# Binding a loop-rich face of an RlpA-like barrel domain, one mutation at a time

The surface this binder covers is a patchwork. Loops rich in glycine sit beside strand residues carrying both positive and negative charge, and a short helical stretch adds a histidine and a valine. A binder here has to satisfy charges, follow bare backbone and find the few greasy spots.

The target is an RlpA-like protein double-psi beta-barrel domain-containing protein from Dothideomycetes. The binder is an antibody Fv, with heavy-chain residues marked H: and light-chain residues marked L:. Every structure and every verdict on binding below is computed; nothing was measured in a lab.

Target sequence: MAASGTEYSGDLTWYDVGLGACGLTSVDGDHIVAISHVIFDAYSTGNPNTNPLCGKYVTITGKDGQAYQAKVVDRCVGCAEADLDLSHEFFNSVTSNGDGRVAGMSWTWN

Starting design: VH: EVQLQQSGAELVKPGASVKLSCTASGFTITDYEIHWVKQRPEKGLEWIGRIIPLDGDTKYDPKFQDKATITADTSSNTAYLQLSSLTSEDTAVYYCAGERHNARGYWGQGTTLTVSS VL: DIQMTQSPASLSASVGETVTITCRASGNINKYLAWYQQKQGKSPQLLVYNANRLADGVPSRFSGSGSGTQYSLKINSLQPEDFGSYYCQHNDYTEFTFGGGTKLEIK

Here is the predicted structure of the unmutated complex.
């Protein structure tokens, strides 16, 4: 597993949430994240529901300076390694109503 | 409008190679996986492989590993399927399909490939 | 590698009947199963994903069910537009396997 304390910087985006690669169904506004396929697939077990990253949390530093917790529920194929894909309402909160893609957002593993 | 537009029908000789194209409009292929599917006459659907165009990662069904090469050109929003050493068994309709998080897909209209002497 | 066994291979039915098509997986596929409809001369279209969720715009006379290794597509009250071919697919983002298909013909 990635060590606690490693800081990532990447783009934040949002997507229409539903049943994710971890086997959980999410709704808009849930504090969840799809992480890049680069990170997710590095821990593949052959069954995405049993990926050890499923259910882990990240902490994102929002544009308002607040810490936001997000649970890993899904795999993002449109993400560069350190990008995060959020539910739409949650994205709006974290980015202070940013436009679709907000660059340079910091986050860490819990 | 959102669609995947595939290249036109091909008539080719055994032993040749062919490169089929699949161009997205209304969305960018770097947000998706692009899959290729084969369908021979009176046969079912066979998954060939897929590409993640953002970084070029590919995966193939073992049956097609020595037959097919999948590539993408993000500047033209186009994915490609190259088939080599063509035989009559390669005569089929070939579909591309785009997939993202929620398993919703866009399908191209299909390209008919005929391999004949 | 997961293999998908779809049955029956062909099926004749009349408008108004109810039919069931089945797929069996060689191992647990955890509801990562989709159903596609393909009408003559057309591209496949998604009907059901994640075993039991209807795709947008699909009539409620279609329903999917199952878990583990056994899955079904049920079509209640067949309509003329329902005749064609049906395929199940295991798609768990790491494996992508179609069943052999079912041709549904008008009796």
């Amino acid at each position: 597993m990635a060590a606690s304390g490693t800081e990532y910087s990447g783009d934040l985006t949002w997507y229409d949430v539903g049943l994710g690669a971890c086997g959980l169904t999410s709704v808009d506004g849930d504090h969840i994240v799809a992480i890049s396929h680069v990170i997710f697939d590095a821990y593949s077990t052959g069954n995405p529901n049993t990926n050890p990253l499923c259910g882990k949390y990240v902490t994102i530093t929002g544009k308002d300076g607040q810490a936001y917790q997000a649970k890993v529920v899904d795999r993002c194929v449109g993400c560069a390694e350190a990008d995060l894909d959020l539910s739409h309402e949650f994205f709006n909160s974290v980015t202070s109503n940013g436009d679709g893609r907000v660059a340079g957002m910091s986050w860490t593993w819990n | 409008e959102v669609q995947l537009q595939q290249s036109g029908a091909e008539l080719v000789k055994p032993g040749a190679s062919v490169k089929l194209s699949c161009t997205a409009s209304g969305f960018t292929i770097t947000d998706y996986e692009i899959h290729w599917v084969k369908q021979r006459p009176e046969k079912g659907l066979e998954w060939i492989g897929r590409i993640i165009p953002l970084d070029g990662d590919t995966k193939y069904d073992p049956k097609f590993q020595d037959k097919a090469t999948i590539t993408a050109d993000t500047s033209s929003n186009t994915a490609y399927l190259q088939l080599s050493s063509l035989t009559s068994e390669d005569t089929a309709v070939y579909y591309c399909a785009g997939e993202r998080h929620n398993a919703r897909g866009y399908w191209g209209q299909g390209t008919t490939l005929t391999v004949s002497s | 590698d997961i293999q998908m066994t779809q049955s029956p291979a062909s099926l004749s039915a009349s408008v108004g009947e109810t039919v069931t098509i089945t797929c069996r997986a060689s191992g647990n596929i955890n509801k990562y199963l989709a159903w596609y409809q393909q009408k003559q001369g057309k591209s496949p279209q998604l009907l059901v994903y994640n075993a039991n969720r209807l795709a947008d715009g699909v009539p409620s006379r279609f329903s999917g069910s199952g878990s583990g290794t056994q899955y079904s597509l049920k079509i209640n009250s067949l309509q003329p537009e329902d005749f064609g071919s049906y395929y199940c697919q295991h798609n768990d983002y790491t494996e992508f396997t179609f069943g052999g298909g079912t041709k549904l013909e008008i009796k």

Numbering runs sequentially along each chain as shown. At the start, H:E33 forms a salt bridge with target R75, and H:R100 forms one with target D85. H:H101 sits among target Y15, D74, R75, C76 and D85. H:I52 covers target H37 and V77, while L:Y32 lies along the target's L19–G23 loop and reaches N49. Each step below changes the best design so far.

## H:T30G and H:L54I

Both mutations are in the heavy chain. H:T30, in CDR-H1, grazes target V77 and G78. H:L54, in CDR-H2, rests against target G78 and C79. The double mutant is predicted to bind far more weakly, so the starting design stands. The model offers no trustworthy placement for either new residue, so the contacts cannot say which change matters or why.

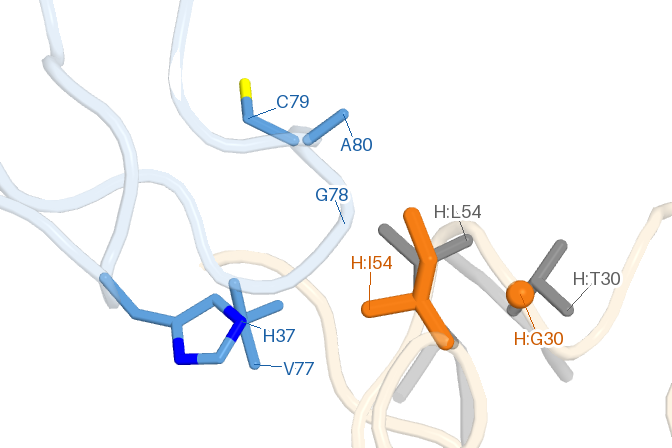
H:L54I and H:T30G near target H37, V77, G78, C79 and A80, with old side chains gray, new ones orange and target residues blue. Throughout, dashed lines are the polar contacts of just the one model drawn; the text follows the consensus of the predictions, so the two can differ.

## H:L54F and L:T94N

H:L54 again starts against G78 and C79. L:T94, in CDR-L3, only grazes target G46. With phenylalanine and asparagine in their places, the modelled interface deteriorates sharply, and neither mutation is kept. Yet F54 still covers G78 and C79 and adds A80, while N94 makes only glancing contact with S44 and G46. The contacts do not explain the size of the loss.

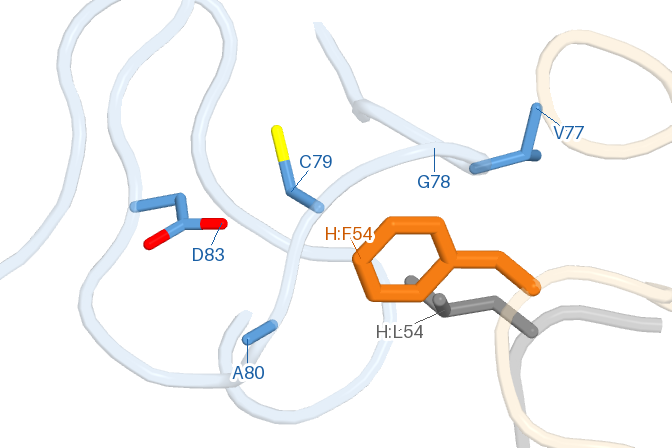
H:L54F beside target V77, G78, C79, A80 and D83.

## H:N102H and L:K31G

H:N102, in CDR-H3, lightly touches target D16, G18 and L19. L:K31, in CDR-L1, has no lasting contact with the target. Predicted binding is essentially unchanged, and the best design so far stays as it was. H102 and G31 each just graze L19. Both positions sit at the margin of the interface, which probably explains why so little happens.

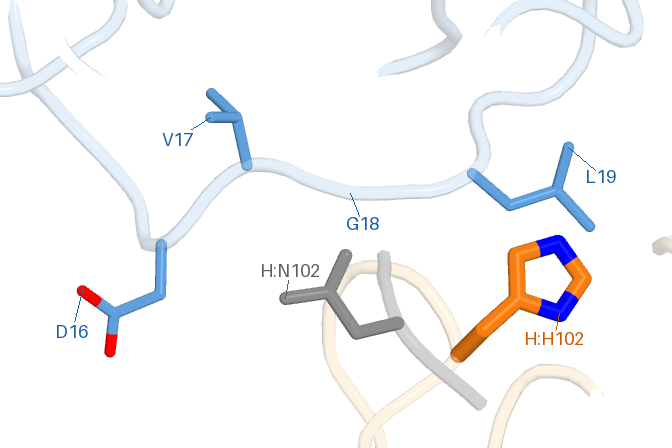
H:N102H beside target D16, V17, G18 and L19.

## H:I52N and L:N50S

H:I52, in CDR-H2, lies against target H37 and V77. L:N50, in CDR-L2, sits on target L19. This pair is predicted to weaken binding, and it is dropped. N52 gains a hydrogen bond to H37 and another to the backbone of V77, while S50 stays on L19. The likely cost is at position 52, where a polar side chain replaces a greasy one beside a valine, though the pair was not separated.

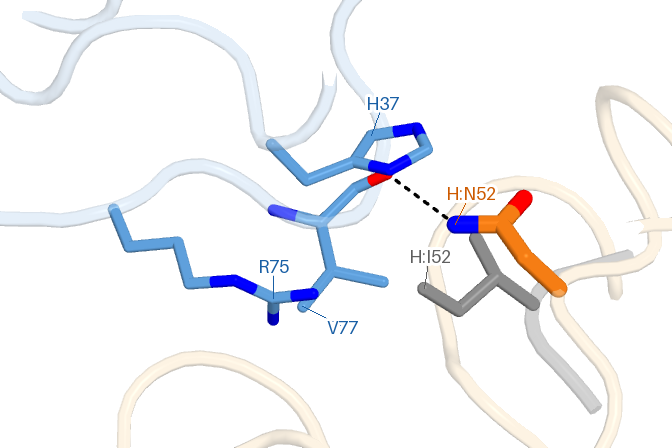
H:I52N beside target H37, R75 and V77.

## H:H101F and L:D92E

H:H101, in CDR-H3, is a hub: it rests on target Y15 and C76, and hydrogen bonds to D74, D85 and the backbone of R75. L:D92, in CDR-L3, touches target P48. Together the mutations are predicted to reduce binding, so both are set aside. F101 contacts only G20, and the salt bridge between H:R100 and D85 disappears too. E92 keeps its place on P48. Phenylalanine's side chain cannot hydrogen bond, which plausibly accounts for much of the loss.

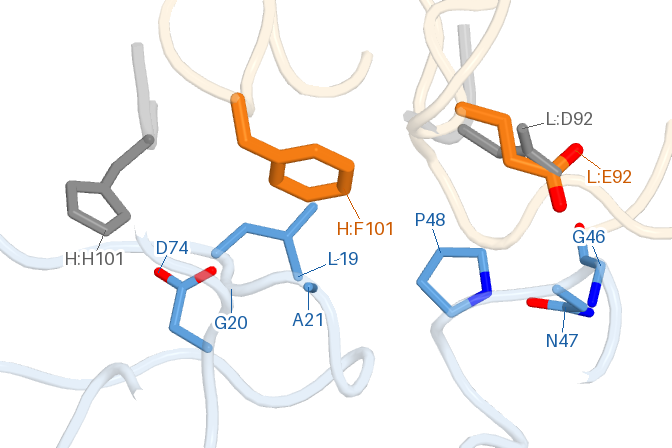
H:H101F and L:D92E near target L19, G20, A21, G46, N47, P48 and D74.

## L:Y32N and L:Y93F

L:Y32, in CDR-L1, covers target L19 and N49, and hydrogen bonds to N49 and to the backbone of G20, A21 and G23. L:Y93, in CDR-L3, rests on target A21. The double mutant is predicted to bind far more weakly and goes no further. N32 retains only faint contact with L19 and N49, whereas F93 still covers A21 and reaches R75. The smaller side chain at position 32 is the likelier culprit, given how many contacts go with it.

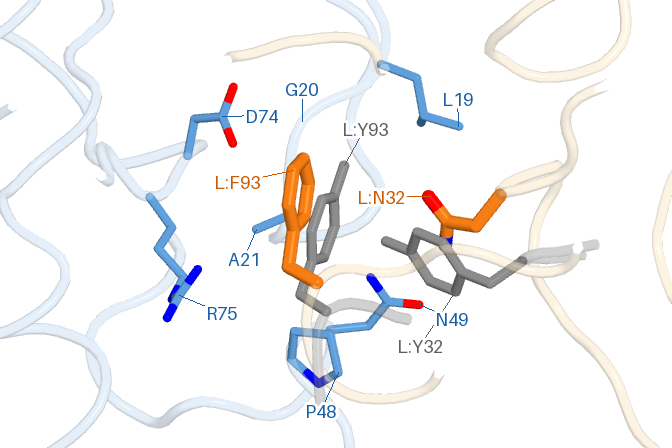
L:Y32N and L:Y93F near target L19, G20, A21, P48, N49, D74 and R75.

## L:D92T and L:T94Y

Both mutations fall in CDR-L3. L:D92 touches target P48, and L:T94 grazes G46. Predicted binding is improved, and both mutations are carried forward. T92 has no lasting contact, but Y94 now lies against target R75. An aromatic ring beside an arginine is a favorable pairing, so Y94 may supply the gain, although the two changes were made together.

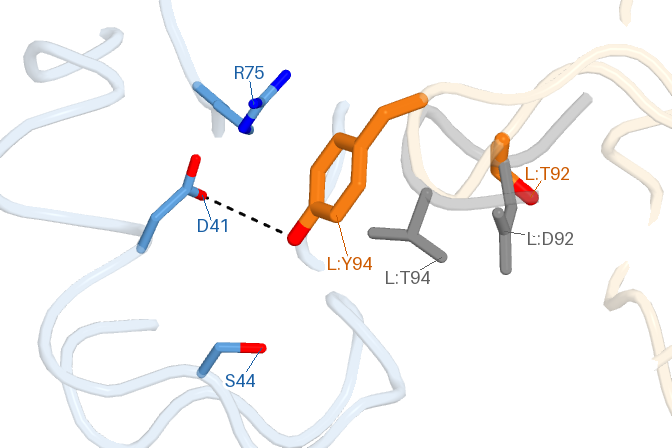
L:T94Y and L:D92T near target D41, S44 and R75, with the old binder laid onto the new pose.

## H:I52T and L:N30H

H:I52 holds its place against target H37 and V77. L:N30, in CDR-L1, hydrogen bonds to target N49. The pair is predicted to diminish binding severely, and the best design so far is kept. Neither T52 nor H30 is placed reliably, so there are no new contacts to interpret. Threonine is less greasy than isoleucine, which may matter next to V77.

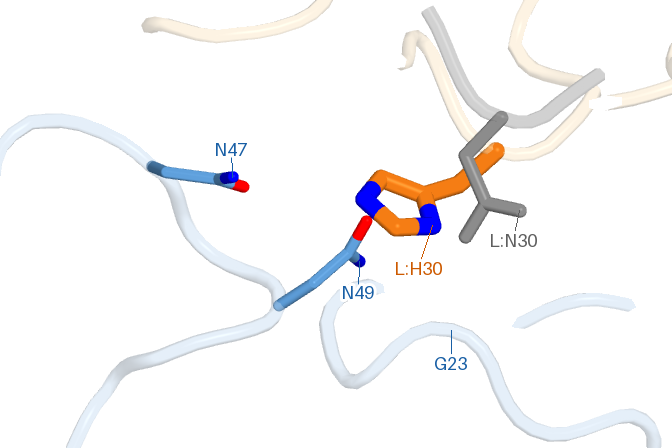
L:N30H beside target G23, N47 and N49.

## H:D55E and L:Y93N

H:D55, in CDR-H2, hydrogen bonds to target H37. L:Y93 has no lasting target contact in the current model. This double mutant is predicted to bind much more weakly, and it is not adopted. E55 still touches H37 but without the hydrogen bond, and N93 rests on target G46. Losing that polar link may contribute, but the step cannot divide the blame between the two positions.

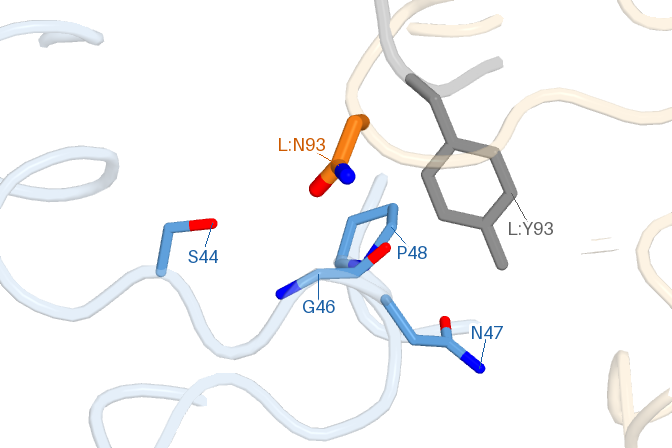
L:Y93N beside target S44, G46, N47 and P48.

## H:L54R and H:N102H

H:L54 returns, still against target G78 and C79, now paired with H:N102, which grazes L19. The modelled interface improves, and both mutations join the best design so far. R54 hydrogen bonds to the backbone of G78 and covers G78, C79 and A80, despite sitting near the like-charged target R101. H102 has no lasting contact. The new polar link to G78 is the probable source of the gain, since a leucine side chain cannot make one.

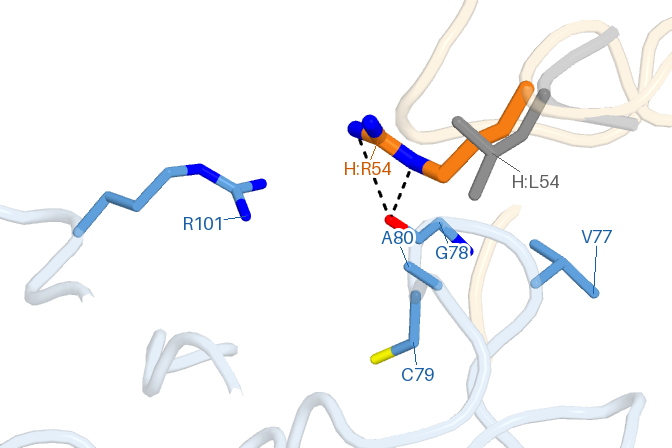
H:L54R beside target V77, G78, C79, A80 and R101.

## L:N91D and L:T92L

Both residues are in CDR-L3. L:N91 has no lasting target contact, and L:T92 only grazes target P48. The new pair is predicted to strengthen binding, and both mutations are retained. L92 settles firmly against P48, while D91 still makes no lasting contact. H:R100 loses a hydrogen bond to the backbone of W14. Leucine against proline is a natural greasy match, so L92 is the more likely contributor.

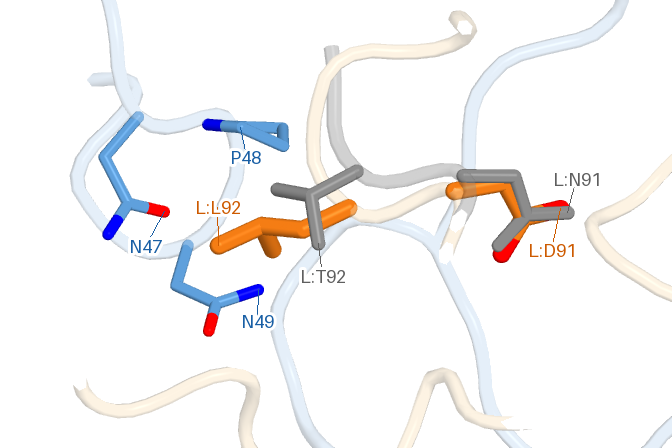
L:T92L and L:N91D near target N47, P48 and N49.

## L:N50I and L:L92P

L:N50 sits on target L19, and L:L92 rests against P48. With isoleucine and proline there instead, predicted binding is greatly reduced, and the pair is discarded. I50 remains on L19, but P92 has no lasting contact. The lost cover over P48 is the visible difference and may explain part of the drop.

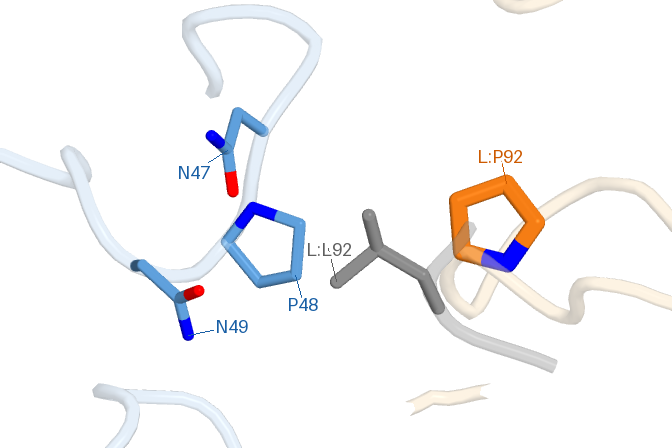
L:L92P beside target N47, P48 and N49.

## H:T30L and L:Y93F

H:T30 grazes target V77 and G78. L:Y93 now covers target G46, N47 and P48. Predicted binding is about the same, and the best design so far is left as it was. L30 makes the same glancing contacts, and F93 covers the same three residues. At position 93, the aromatic ring seems to matter more than tyrosine's hydroxyl.

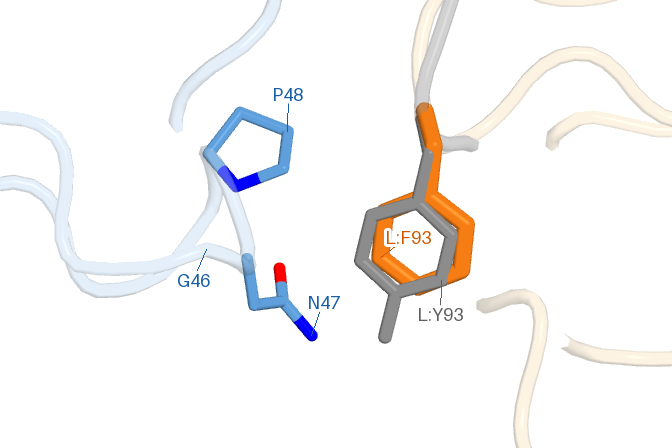
L:Y93F beside target G46, N47 and P48.

## H:D31N and L:N30L

H:D31, in CDR-H1, forms a salt bridge with target R101. L:N30 hydrogen bonds to target N49. The double mutant is predicted to bind far more weakly, and neither change is kept. N31 still hydrogen bonds to R101 but carries no charge, and L30 touches N49 without a hydrogen bond. Both positions trade away polar strength, so either could contribute.

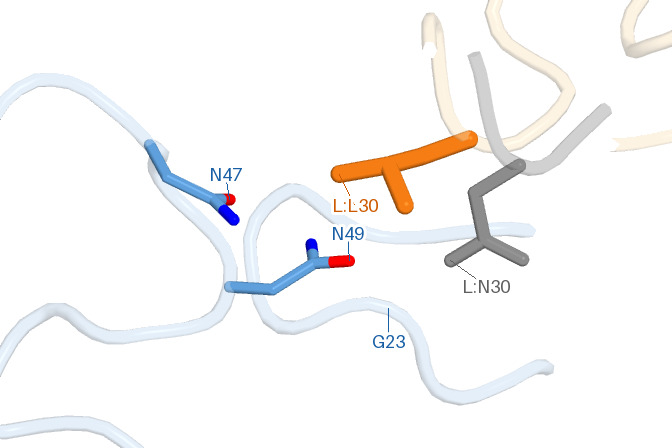
L:N30L beside target G23, N47 and N49.

## H:D55L and H:R104K

H:D55 hydrogen bonds to target H37. H:R104, in CDR-H3, forms a salt bridge with target D16 and lies against it. These mutations are predicted to weaken binding, and both are left out. L55 touches H37 without a hydrogen bond, and K104 makes no lasting contact. The salt bridge between H:D31 and R101 is lost as well. Fewer polar links is the plausible common thread.

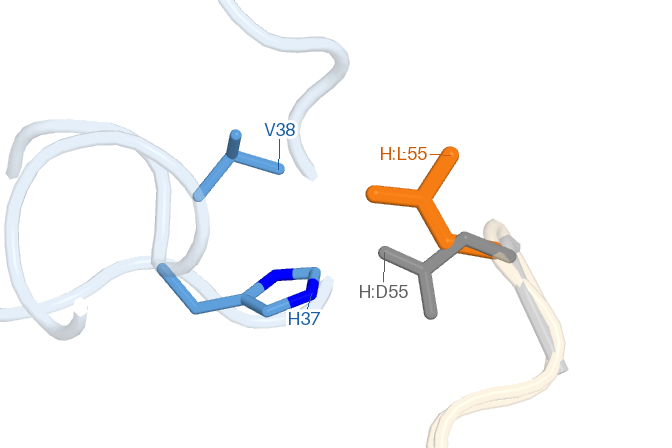
H:D55L beside target H37 and V38.

## H:Y32I and H:R50T

H:Y32, in CDR-H1, grazes target V77. H:R50, in CDR-H2, sits close to target R75, like charge near like. The modelled interface deteriorates badly, and the best design so far remains in place. I32 still only grazes the target, and T50 makes no lasting contact. Around them, H:E33 loses its salt bridge with R75, H:R100 loses its own with D85, and H:H101 lets go of D74. Removing an apparent charge clash does not rescue the pair, and the direct contacts do not show why the network falls apart.

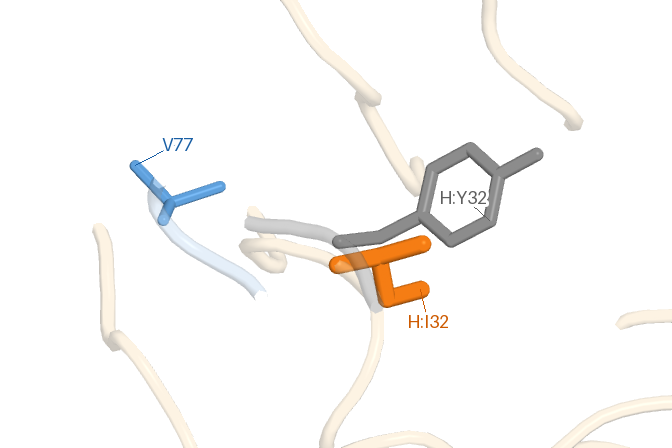
H:Y32I beside target V77.

## H:D31S and L:Y94T

H:D31 pairs with target R101, and L:Y94 covers target P48 and R75. Swapping both is predicted to reduce binding, so neither swap is adopted. S31 only grazes V77 and G78, and T94 only grazes R75. L:Y32 gains a hydrogen bond to the backbone of A21, which evidently does not compensate. A lost charge pair and a lost aromatic ring are both reasonable suspects.

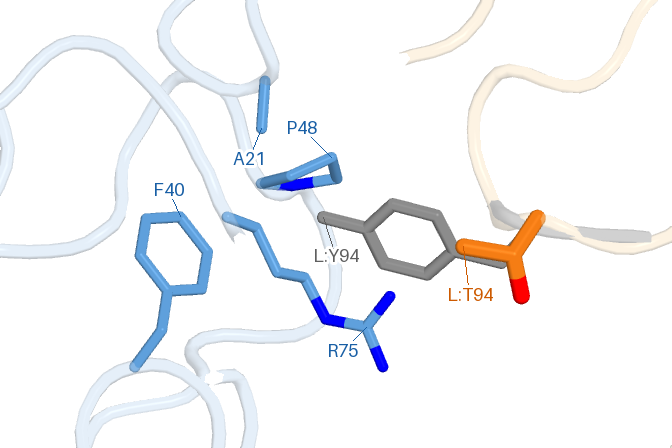
L:Y94T beside target A21, F40, P48 and R75.

## H:H101F and L:Y94I

H:H101 still holds target Y15, D74, R75, C76 and D85, and L:Y94 covers P48 and R75. The double mutant is predicted to bind far more weakly and is rejected. F101 keeps only Y15, I94 has no lasting contact, and H:I52 slips off V77. The missing hydrogen bonds at position 101 again offer a likely reason, with the lost ring at position 94 possibly adding to it.

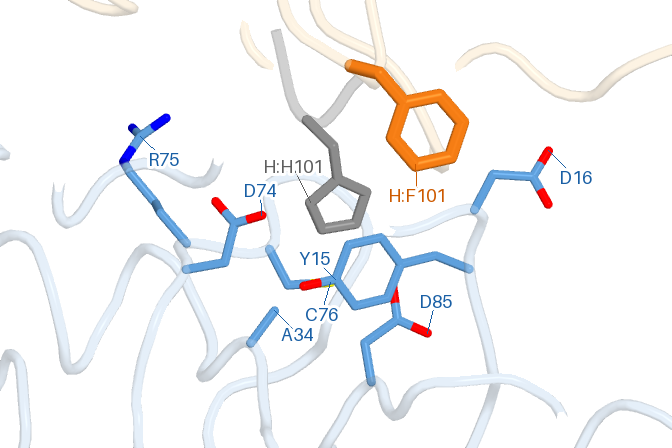
H:H101F beside target Y15, D16, A34, D74, R75, C76 and D85.

## The best design overall

The best design carries H:L54R, H:N102H, L:N91D, L:D92L (reached by way of threonine) and L:T94Y. It is predicted to bind far more tightly than the starting design, and its modelled interface is confident.

Final design: VH: EVQLQQSGAELVKPGASVKLSCTASGFTITDYEIHWVKQRPEKGLEWIGRIIPRDGDTKYDPKFQDKATITADTSSNTAYLQLSSLTSEDTAVYYCAGERHHARGYWGQGTTLTVSS VL: DIQMTQSPASLSASVGETVTITCRASGNINKYLAWYQQKQGKSPQLLVYNANRLADGVPSRFSGSGSGTQYSLKINSLQPEDFGSYYCQHDLYYEFTFGGGTKLEIK

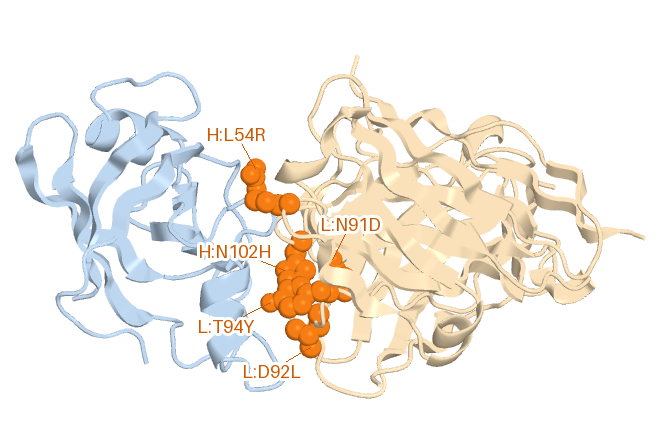
The whole final complex, with the target pale blue, the binder pale orange and the side chains that differ from the start shown as orange spheres.

## What this target wants from a binder

The predictions favor a binder that answers the target's charges. Acids at H:E33 and H:D31 pair with target R75 and R101, while arginines at H:R100 and H:R104 pair with D85 and D16. Changes at H:D31 and H:R104 came with weaker predicted binding, though always alongside another mutation. H:H101 looks central: phenylalanine there fared worse in both pairings, which favors a side chain that can hydrogen bond to D74 and D85.

In CDR-H2, the predictions favor a greasy residue at H:I52 over H37 and V77, since both polar replacements came with losses. They also favor aspartate at H:D55 for its link to H37. At H:54, arginine is the only replacement tried that came with a gain; isoleucine and phenylalanine did not. H:R50 is best left alone, even though its charge looks awkward beside R75.

On the light chain, L:Y32 appears valuable along the L19–G23 loop, and L:N30 for its hydrogen bond to N49. Position L:92 suits leucine over P48, with proline a poor substitute. L:94 favors tyrosine against R75 and P48. L:93 tolerates either tyrosine or phenylalanine in the later design, while asparagine came with a loss in an earlier one.

What to avoid, then, is removing hydrogen bonds or charge pairs from the center, or putting polar side chains where the target offers valine or proline. Edge positions such as H:T30 and H:N102 seem more forgiving. Because every step changed two residues at once, these are leanings rather than proofs.